Designing a minibinder against a DUF3024 domain-containing protein

Target sequence: MAPWVYDPQSGGVKIPPRIFDEICKKAEIFASSRAWYPKTQLKLRFKSQFCYVDTFEEGDLRLMPLCRLRHFNQERWSFAVFTYGNERYEPCWFPDGKSEGTLEAALEVCEQFIV

Starting minibinder: MSKKERRIEKIVEKALEFIEKMMKERYGIELSEEAKERIKEFASALLEHPEDEESFREHYMEVEEVLKEEGIGIKLVEIVLRAVIKKVEELESQ

Predicted complex (target, then binder):
């Protein structure tokens, strides 16, 4: 069964700019422990309640979208995986079946799409 | 055949070889001849029509359809498609 679930609910809380660096640090710490690092790296972009995560490799001309994280608080996130088939971010569940979890748990699901 | 067409053909063949190897070695799957042909068509379209969203969607859907008909799960289908896109871009940049 596909992990993608359509979720029309929006919600979330604007990510305060003062915590952008902390979120980037968490993502970098996560990435630094993974087999695809450092050849593949994560690049984060913030927009309102969202943190967009892209991947890139040195020498690539463009970033590949990976996922979009939706912020509720620093310990509570939901996420959507970018699919090229639909050219959109599709909401996804965590492995325990919940719609919310930690930033690191979301990245752990999304990393399976890093090629 | 033009110089551009020869380069595209080489890139497409190398991308297909990568996908075949990945599928066999990581997932134990031998691609059908139809799947290989759809993948080559997708790779060619990425190179020949890089800004054409309708072409991308049409070719993407044809690959997705053949892989699904052969019992490949939707997650692995997306992984294959992402791998084709990435490998074509990598080879084009060389």
């Amino acid at each position: 069964m596909a992990p993608w679930v359509y979720d029309p609910q929006s919600g979330g809380v604007k990510i305060p700019p003062r915590i952008f660096d902390e979120i980037c640090k968490k993502a970098e710490i996560f990435a630094s422990s993974r087999a695809w690092y450092p050849k593949t790296q994560l690049k984060l972009r913030f927009k309102s309640q969202f943190c967009y995560v892209d991947t890139f490799e040195e020498g690539d001309l463009r970033l590949m979208p990976l996922c979009r994280l939706r912020h509720f608080n620093q310990e509570r996130w939901s996420f959507a995986v970018f699919t090229y088939g639909n050219e959109r971010y599709e909401p996804c569940w965590f492995p325990d079946g919940k719609s919310e979890g930690t930033l690191e748990a979301a990245l752990e699901v999304c990393e399976q799409f890093i090629v | 055949m033009s110089k551009k067409e020869r380069r595209i053909e080489k890139i497409v063949e190398k991308a297909l070889e990568f996908i075949e190897k990945m599928m066999k070695e990581r997932y134990g799957i031998e691609l059908s001849e139809e799947a290989k042909e759809r993948i080559k068509e997708f790779a060619s379209a990425l190179l020949e029509h890089p800004e054409d969203e309708e072409s991308f969607r049409e070719h993407y859907m044809e690959v997705e359809e053949v892989l699904k008909e052969e019992g490949i799960g939707i997650k692995l289908v997306e992984i294959v498609l992402r791998a084709v896109i990435k490998k074509v871009e990598e080879l084009e940049s060389q």

All structures and outcomes here are computed predictions, untested by experiment.

Trial 1 makes Ile74Asp in the starting design, our first reference. This residue, in the loop before the binder's fourth helix, rests against the target's Ala2 and Trp4. Which is predicted to bind more tightly, variant or reference?

Result: the variant, which becomes the reference. Asp74 makes no lasting target contact, and binder Lys75 leaves Trp4, but binder Glu78 gains contact with target Tyr84 and a hydrogen bond to the Gly85 backbone. Aspartate often caps the start of a helix, so it may help by steadying the binder.

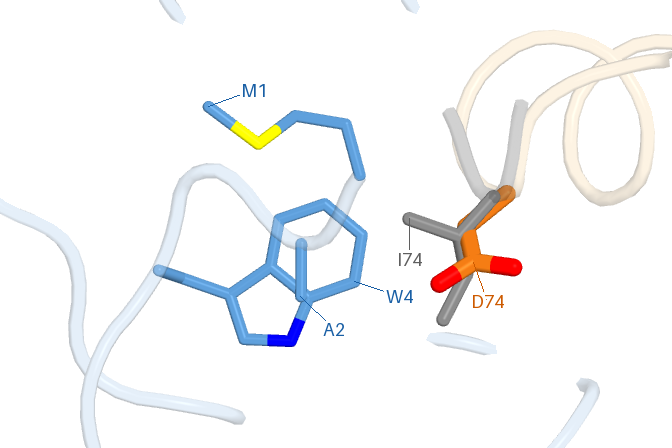
Ile74Asp near target Met1, Ala2 and Trp4, with the old side chain gray, the new one orange and the target blue. These views use one predicted model apiece and draw its polar contacts as dashes; the description keeps to bonds found in a majority of the models.

In trial 2, binder Lys86, in the fourth helix, lies against target Met64 and Val115, forms a salt bridge with Glu57 and hydrogen-bonds to the Val115 backbone. If we introduce Lys86Pro, should we expect improvement?

Result: no, expect a steep decline. The variant cannot be placed reliably on the target. Proline removes the charge and probably disrupts the helix too.

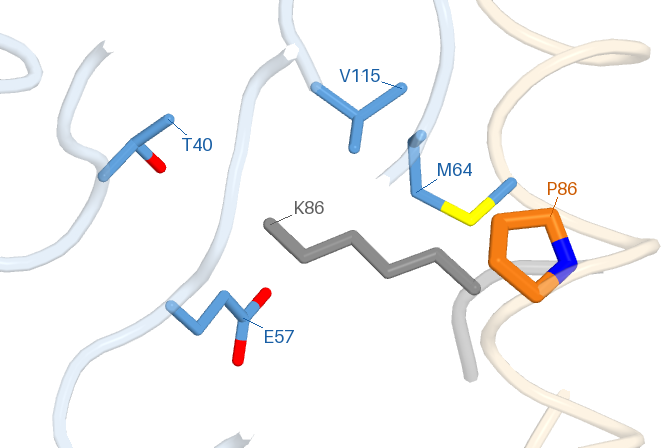
Lys86Pro with target Glu57, Met64 and Val115.

Trial 3 is Glu78Asp + Ala83Leu, in the same helix. Glu78 touches target Thr83, Tyr84 and Phe113 and hydrogen-bonds to the backbone of Tyr84 and Gly85, while Ala83 meets Val115. Is the variant predicted to bind more strongly?

Result: no, it appears far weaker, with no trustworthy pose. Aspartate may fit less well or leucine may crowd Val115; the pair cannot tell us which.

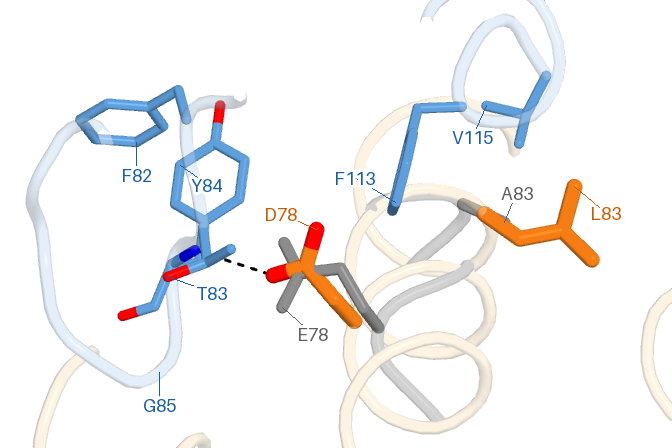
Glu78Asp + Ala83Leu with target Thr83, Tyr84, Gly85, Phe113 and Val115.

Trial 4 tests Arg82Leu. Midway along that helix, Arg82 lies among target Met64, Tyr84, Phe113 and Val115 and hydrogen-bonds to the backbone of Pro65 and Phe82. Does the prediction favor variant or reference?

Result: the reference, by far. The variant's placement is uncertain. Leucine suits hydrophobic neighbors, but it lacks arginine's reach and hydrogen-bond donors, which this site seems to need.

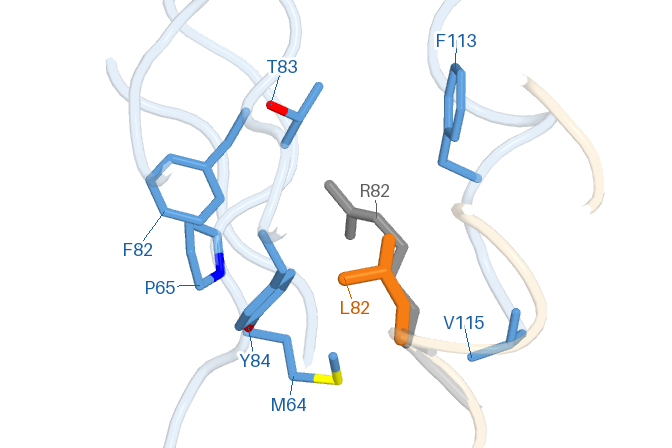
Arg82Leu, overlaid on the earlier design's pose, with target Met64, Pro65, Phe82, Tyr84, Phe113 and Val115.

Trial 5 pairs Glu78Ala + Ile79Lys. Glu78 holds the target backbone at Tyr84 and Gly85, and its neighbor Ile79 leans on target Phe113. Should we expect a better binder?

Result: no, expect a much poorer one, without a dependable pose. Alanine cannot make glutamate's side-chain hydrogen bonds, and lysine brings charge to a hydrophobic contact. Either could be responsible.

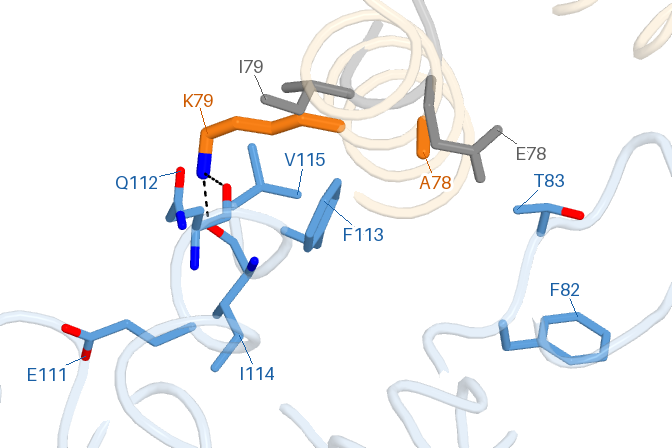
Glu78Ala + Ile79Lys with target Thr83, Gln112, Phe113 and Val115.

Trial 6, Glu78Asn + Arg82Gln, puts neutral amides in place of the charged residues that bond to the target backbone around Phe82 to Gly85 and at Pro65. Is stronger binding predicted?

Result: no, it appears far weaker, and no convincing complex emerges. Amides can hydrogen-bond, but both replacements are shorter and uncharged, so polarity alone is probably insufficient.

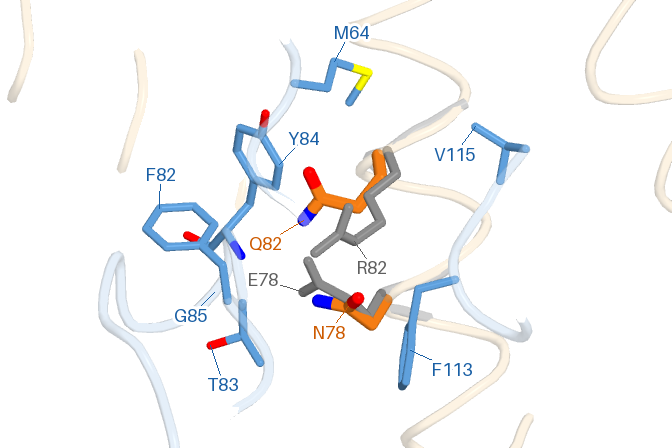
Glu78Asn + Arg82Gln, overlaid on the earlier design's pose, with target Phe82, Tyr84, Gly85 and Phe113.

Trial 7 makes Glu90Lys late in the fourth helix, where Glu90 sits close to the like-charged target Glu57. Which should bind more tightly in the model, variant or reference?

Result: the variant, by a wide margin, and it becomes the reference. Lys90 forms salt bridges with target Glu57 and Asp60, and binder Ser93 now meets target Leu61. Replacing repulsion with attraction likely settles this end of the helix against the acidic loop.

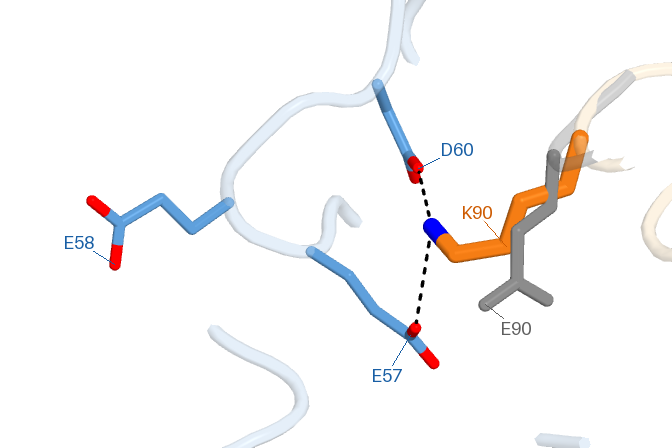
Glu90Lys with target Glu57, Glu58 and Asp60.

Trial 8 is Ile85Leu + Glu89Tyr, also in the fourth helix. Ile85 touches target Tyr84, and Glu89 lies along target Arg62 in a salt bridge. Should we expect improvement?

Result: no, expect no meaningful change, so the reference stays. Leu85 still meets Tyr84, Tyr89 lies against Arg62 without the salt bridge, and binder Met22 picks up target Val115. Each replacement seems an adequate substitute.

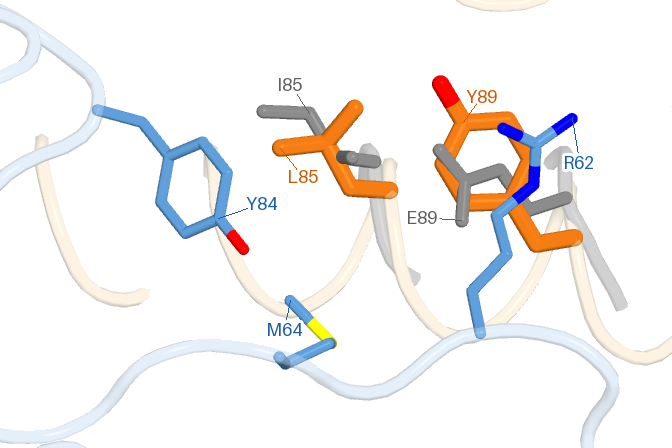
Ile85Leu + Glu89Tyr with target Arg62, Met64 and Tyr84.

Trial 9 takes Glu89Tyr alone, again replacing the salt-bridge partner of target Arg62. Is this variant predicted to bind more strongly?

Result: no, it appears comparable and is not kept. Tyr89 touches Arg62, and binder Tyr60 and Ile85 add contacts without evident benefit. A ring against arginine may compensate for the charge pair, or this position may matter little.

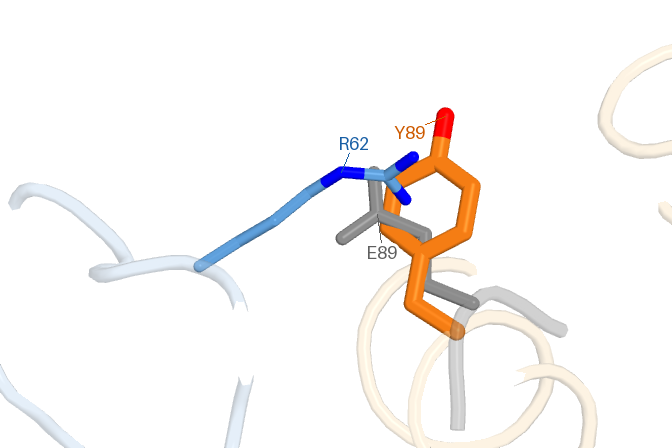
Glu89Tyr beside target Arg62.

Trial 10 combines Lys75Pro + Lys90Tyr, at opposite ends of the fourth helix. Lys75 touches target Gln112 and Phe113, and Lys90 has its salt bridges to Glu57 and Asp60. Which side does the prediction favor?

Result: the variant, strongly, making it the new reference. Pro75 nestles against target Met1, Ala2 and Phe113, and binder Met22 gains Val115, while Tyr90 only grazes Gly59 and Asp60. Proline fits well at the start of a helix and may fill this hydrophobic corner, but neither mutation is tested alone. The salt bridges from position 90 are apparently dispensable here.

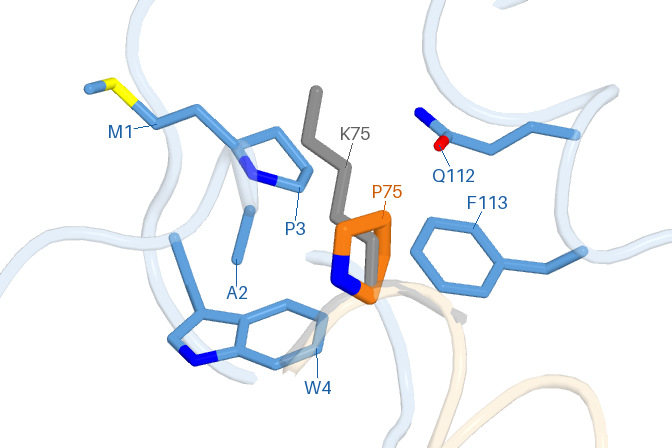
Lys75Pro with target Met1, Ala2, Trp4, Gln112 and Phe113.

Trial 11 introduces Glu53Lys in the binder's third helix. Glu53, near target Glu87 in the starting design, has no persistent target contact in the reference. Should we expect a gain?

Result: no, expect about the same, and the reference stands. Lys53 finds no partner either, so reversing a charge probably does little without a close neighbor.

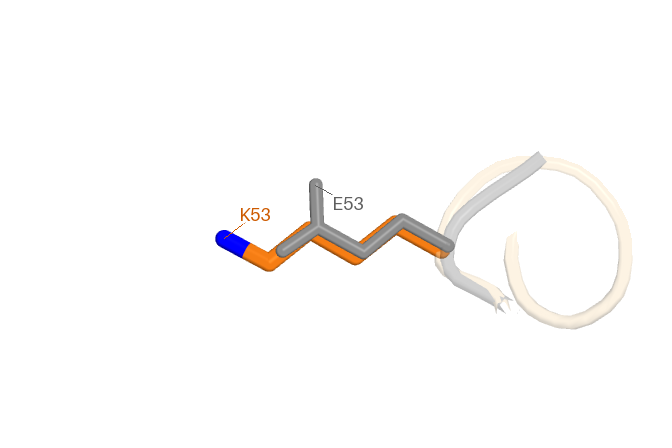
Glu53Lys, with no target residue near enough to draw.

Trial 12 is Glu58Lys + Ile85Leu. Glu58, in the third helix, makes no regular target contact, and Ile85 touches target Tyr84. Is tighter binding predicted?

Result: no, it appears comparable, and neither mutation is kept. Lys58 stays unengaged and Leu85 still meets Tyr84. Binder Arg82 and Glu89 add contact with target Met64 and Arg62 respectively, to no clear effect. Position 85 seems to accept either hydrophobic side chain.

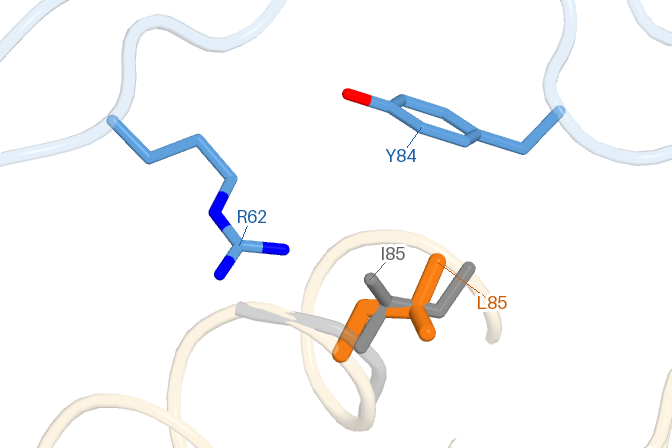
Ile85Leu with target Arg62 and Tyr84.

Trial 13 tests Pro75Tyr, replacing the residue tucked against target Met1, Ala2 and Phe113. Which is predicted to hold the target more tightly, variant or reference?

Result: the reference, by a large margin. Tyr75 touches target Trp4, Gln112 and Phe113 instead of Met1 and Ala2, and binder Met22 loses Val115. This corner seems to prefer a compact, rigid residue to a large aromatic one.

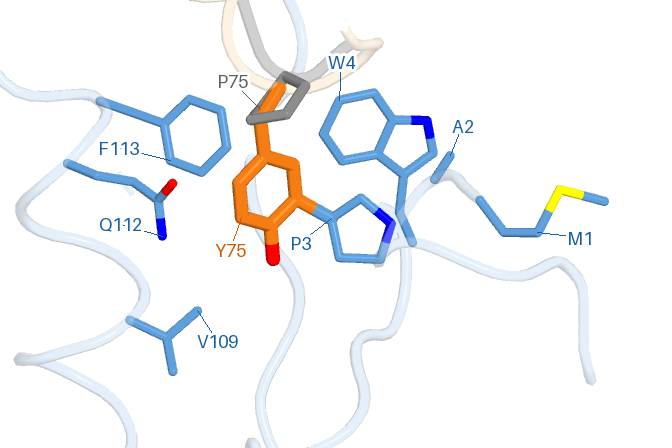
Pro75Tyr with target Met1, Ala2, Trp4, Gln112 and Phe113.

Trial 14 joins Pro75Tyr + Glu89Tyr, changing both the contact with target Met1, Ala2 and Phe113 and the salt bridge to Arg62. Should we expect the pair to help?

Result: no, expect a sharp decline. Tyr75 meets Gln112 and Phe113, and Tyr89 meets Arg62. Binder Arg26 loses its hydrogen bond to the target's Ile114 backbone, Asp74 loses a contact with target Trp4, and Arg82 one with Val115. The earlier single mutations point to Pro75Tyr as the likely cause.

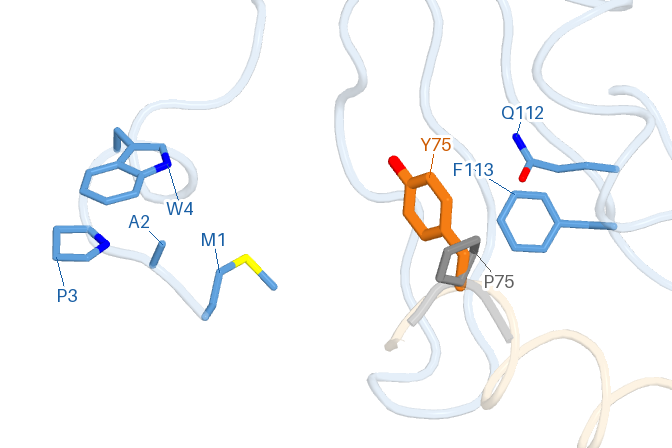
Pro75Tyr with target Met1, Ala2, Gln112 and Phe113.

Trial 15 is Glu69Gly + Leu81Ala. Glu69, in the third helix, has no sustained target contact, and Leu81, in the fourth, just brushes target Gly85. Is the variant predicted to bind more strongly?

Result: yes, it appears stronger and becomes the reference. Neither new residue engages the target. Binder Arg26 gains a hydrogen bond to the target's Gln112 backbone, Tyr60 meets Tyr84 and Arg82 meets Met64, while Lys86 loses its bond to the Val115 backbone. The helices may settle differently, but the contacts do not clearly explain the gain or assign it to either mutation.

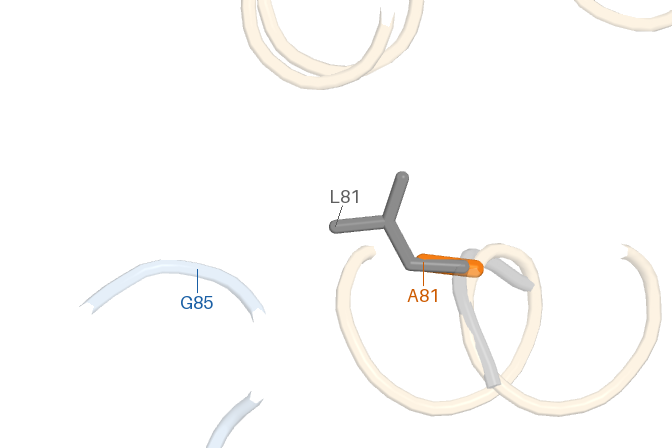
Leu81Ala near target Gly85.

Trial 16 makes Glu89Gln, removing the charge that pairs with target Arg62. Does the model prefer variant or reference?

Result: neither; they look equivalent, so the reference stays. Gln89 lies along Arg62 and hydrogen-bonds to its backbone, and binder Ser93 bonds to the target's Gly59 backbone. Again the salt bridge seems replaceable.

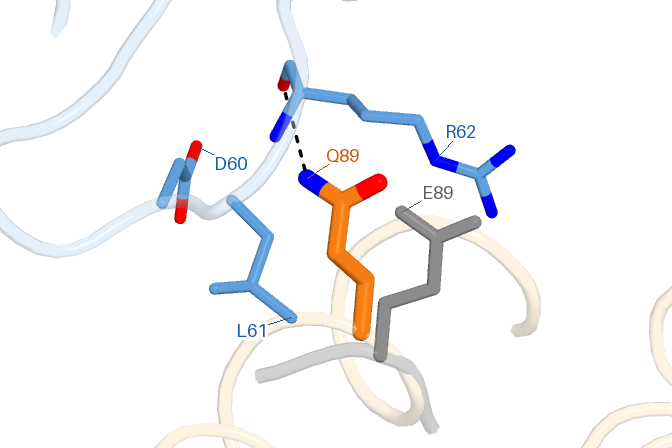
Glu89Gln with target Asp60, Leu61 and Arg62.

Trial 17 is Tyr60Pro + Arg82Leu. Tyr60, in the third helix, covers target Tyr84 and Gly85, and Arg82 reaches between hydrophobic residues to the target's Pro65 and Phe82 backbone. Should we expect improvement?

Result: no, expect a large decline, with no reliable pose. Proline may distort the third helix, but Arg82Leu alone had this effect earlier, so we learn little about position 60.

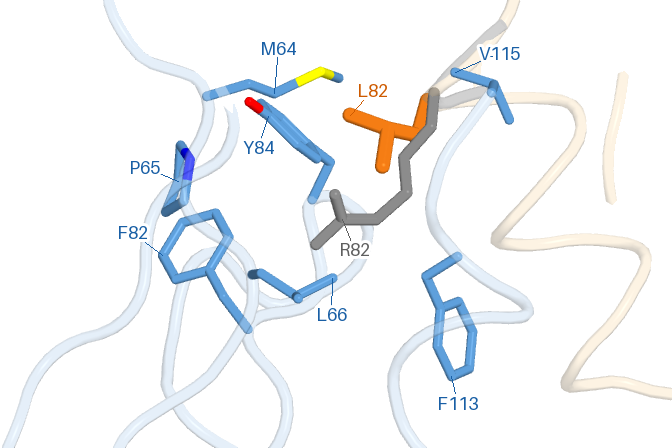
Arg82Leu, overlaid on the earlier design's pose, with target Met64, Pro65, Phe82, Tyr84 and Phe113.

Trial 18 tests Pro75Lys + Glu78Asp. Pro75 meets target Met1, Ala2 and Phe113, while Glu78 touches Trp4, Thr83, Tyr84 and Phe113 and bonds to the Tyr84 and Gly85 backbone. Is stronger binding predicted?

Result: no, it appears far weaker. Lys75 touches Phe113 and hydrogen-bonds to Gln112 but misses Met1 and Ala2. Asp78 keeps the backbone bonds, yet otherwise rests only on Thr83. Contacts elsewhere are both gained and lost. Poorer packing at this end of the helix may be the cost, though we cannot divide it between the mutations.

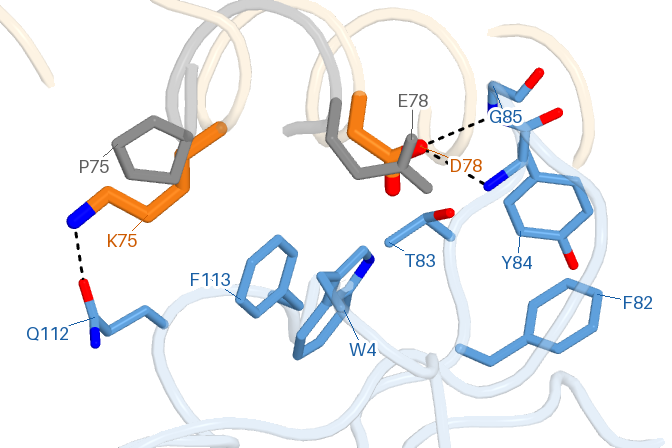
Pro75Lys + Glu78Asp with target Trp4, Thr83, Tyr84, Gly85, Gln112 and Phe113.

Trial 19 pairs Tyr60Gly + Ala83Val. Tyr60 lies over target Tyr84 and Gly85, and Ala83 abuts Val115. Which is predicted to bind more tightly, variant or reference?

Result: the reference, by far; the variant has no well-defined placement. Glycine removes the ring and may loosen its helix, while valine may crowd Val115. Either or both could matter.

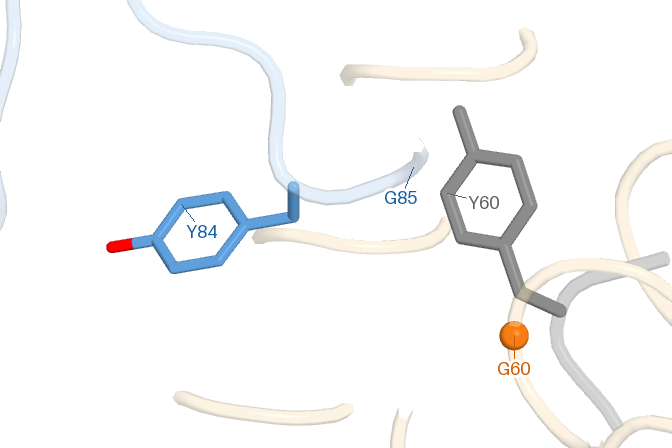
Tyr60Gly beside target Tyr84 and Gly85.

The best design overall comes from trial 15 and carries Glu69Gly + Ile74Asp + Lys75Pro + Leu81Ala + Glu90Tyr. Its modelled interface is confident, and it is predicted to bind far better than the start.

Final sequence: MSKKERRIEKIVEKALEFIEKMMKERYGIELSEEAKERIKEFASALLEHPEDEESFREHYMEVEEVLKGEGIGDPLVEIVARAVIKKVEYLESQ

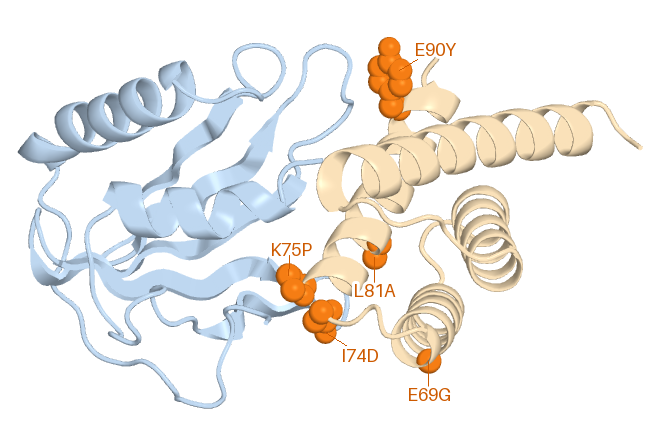
The final complex, with the target pale blue, the binder pale orange and side chains that differ from the start as orange spheres.

What does this target want? The predictions favor a helix laid across its Met64, Tyr84, Phe113 and Val115, with a long hydrogen-bond donor, binder Arg82, reaching the target's Pro65 and Phe82 backbone. They also favor Glu78 for packing and bonding around target Tyr84 and Gly85, although that position is only ever changed alongside another. The same caveat applies to the binder's hydrophobic Ile79, small Ala83 and aromatic Tyr60.

At the start of the helix, the predictions favor Asp74 followed by a compact Pro75. At the far end, they favor Lys86 facing the target's acidic Glu57 and Asp60, and lysine or tyrosine rather than glutamate at position 90. Binder position 85 accepts isoleucine or leucine, and position 89 glutamate, glutamine or tyrosine. The changes they disfavor are shortening residues 78 or 82, enlarging 75 or 83, placing proline mid-helix, and putting negative charge against the target's acidic loop.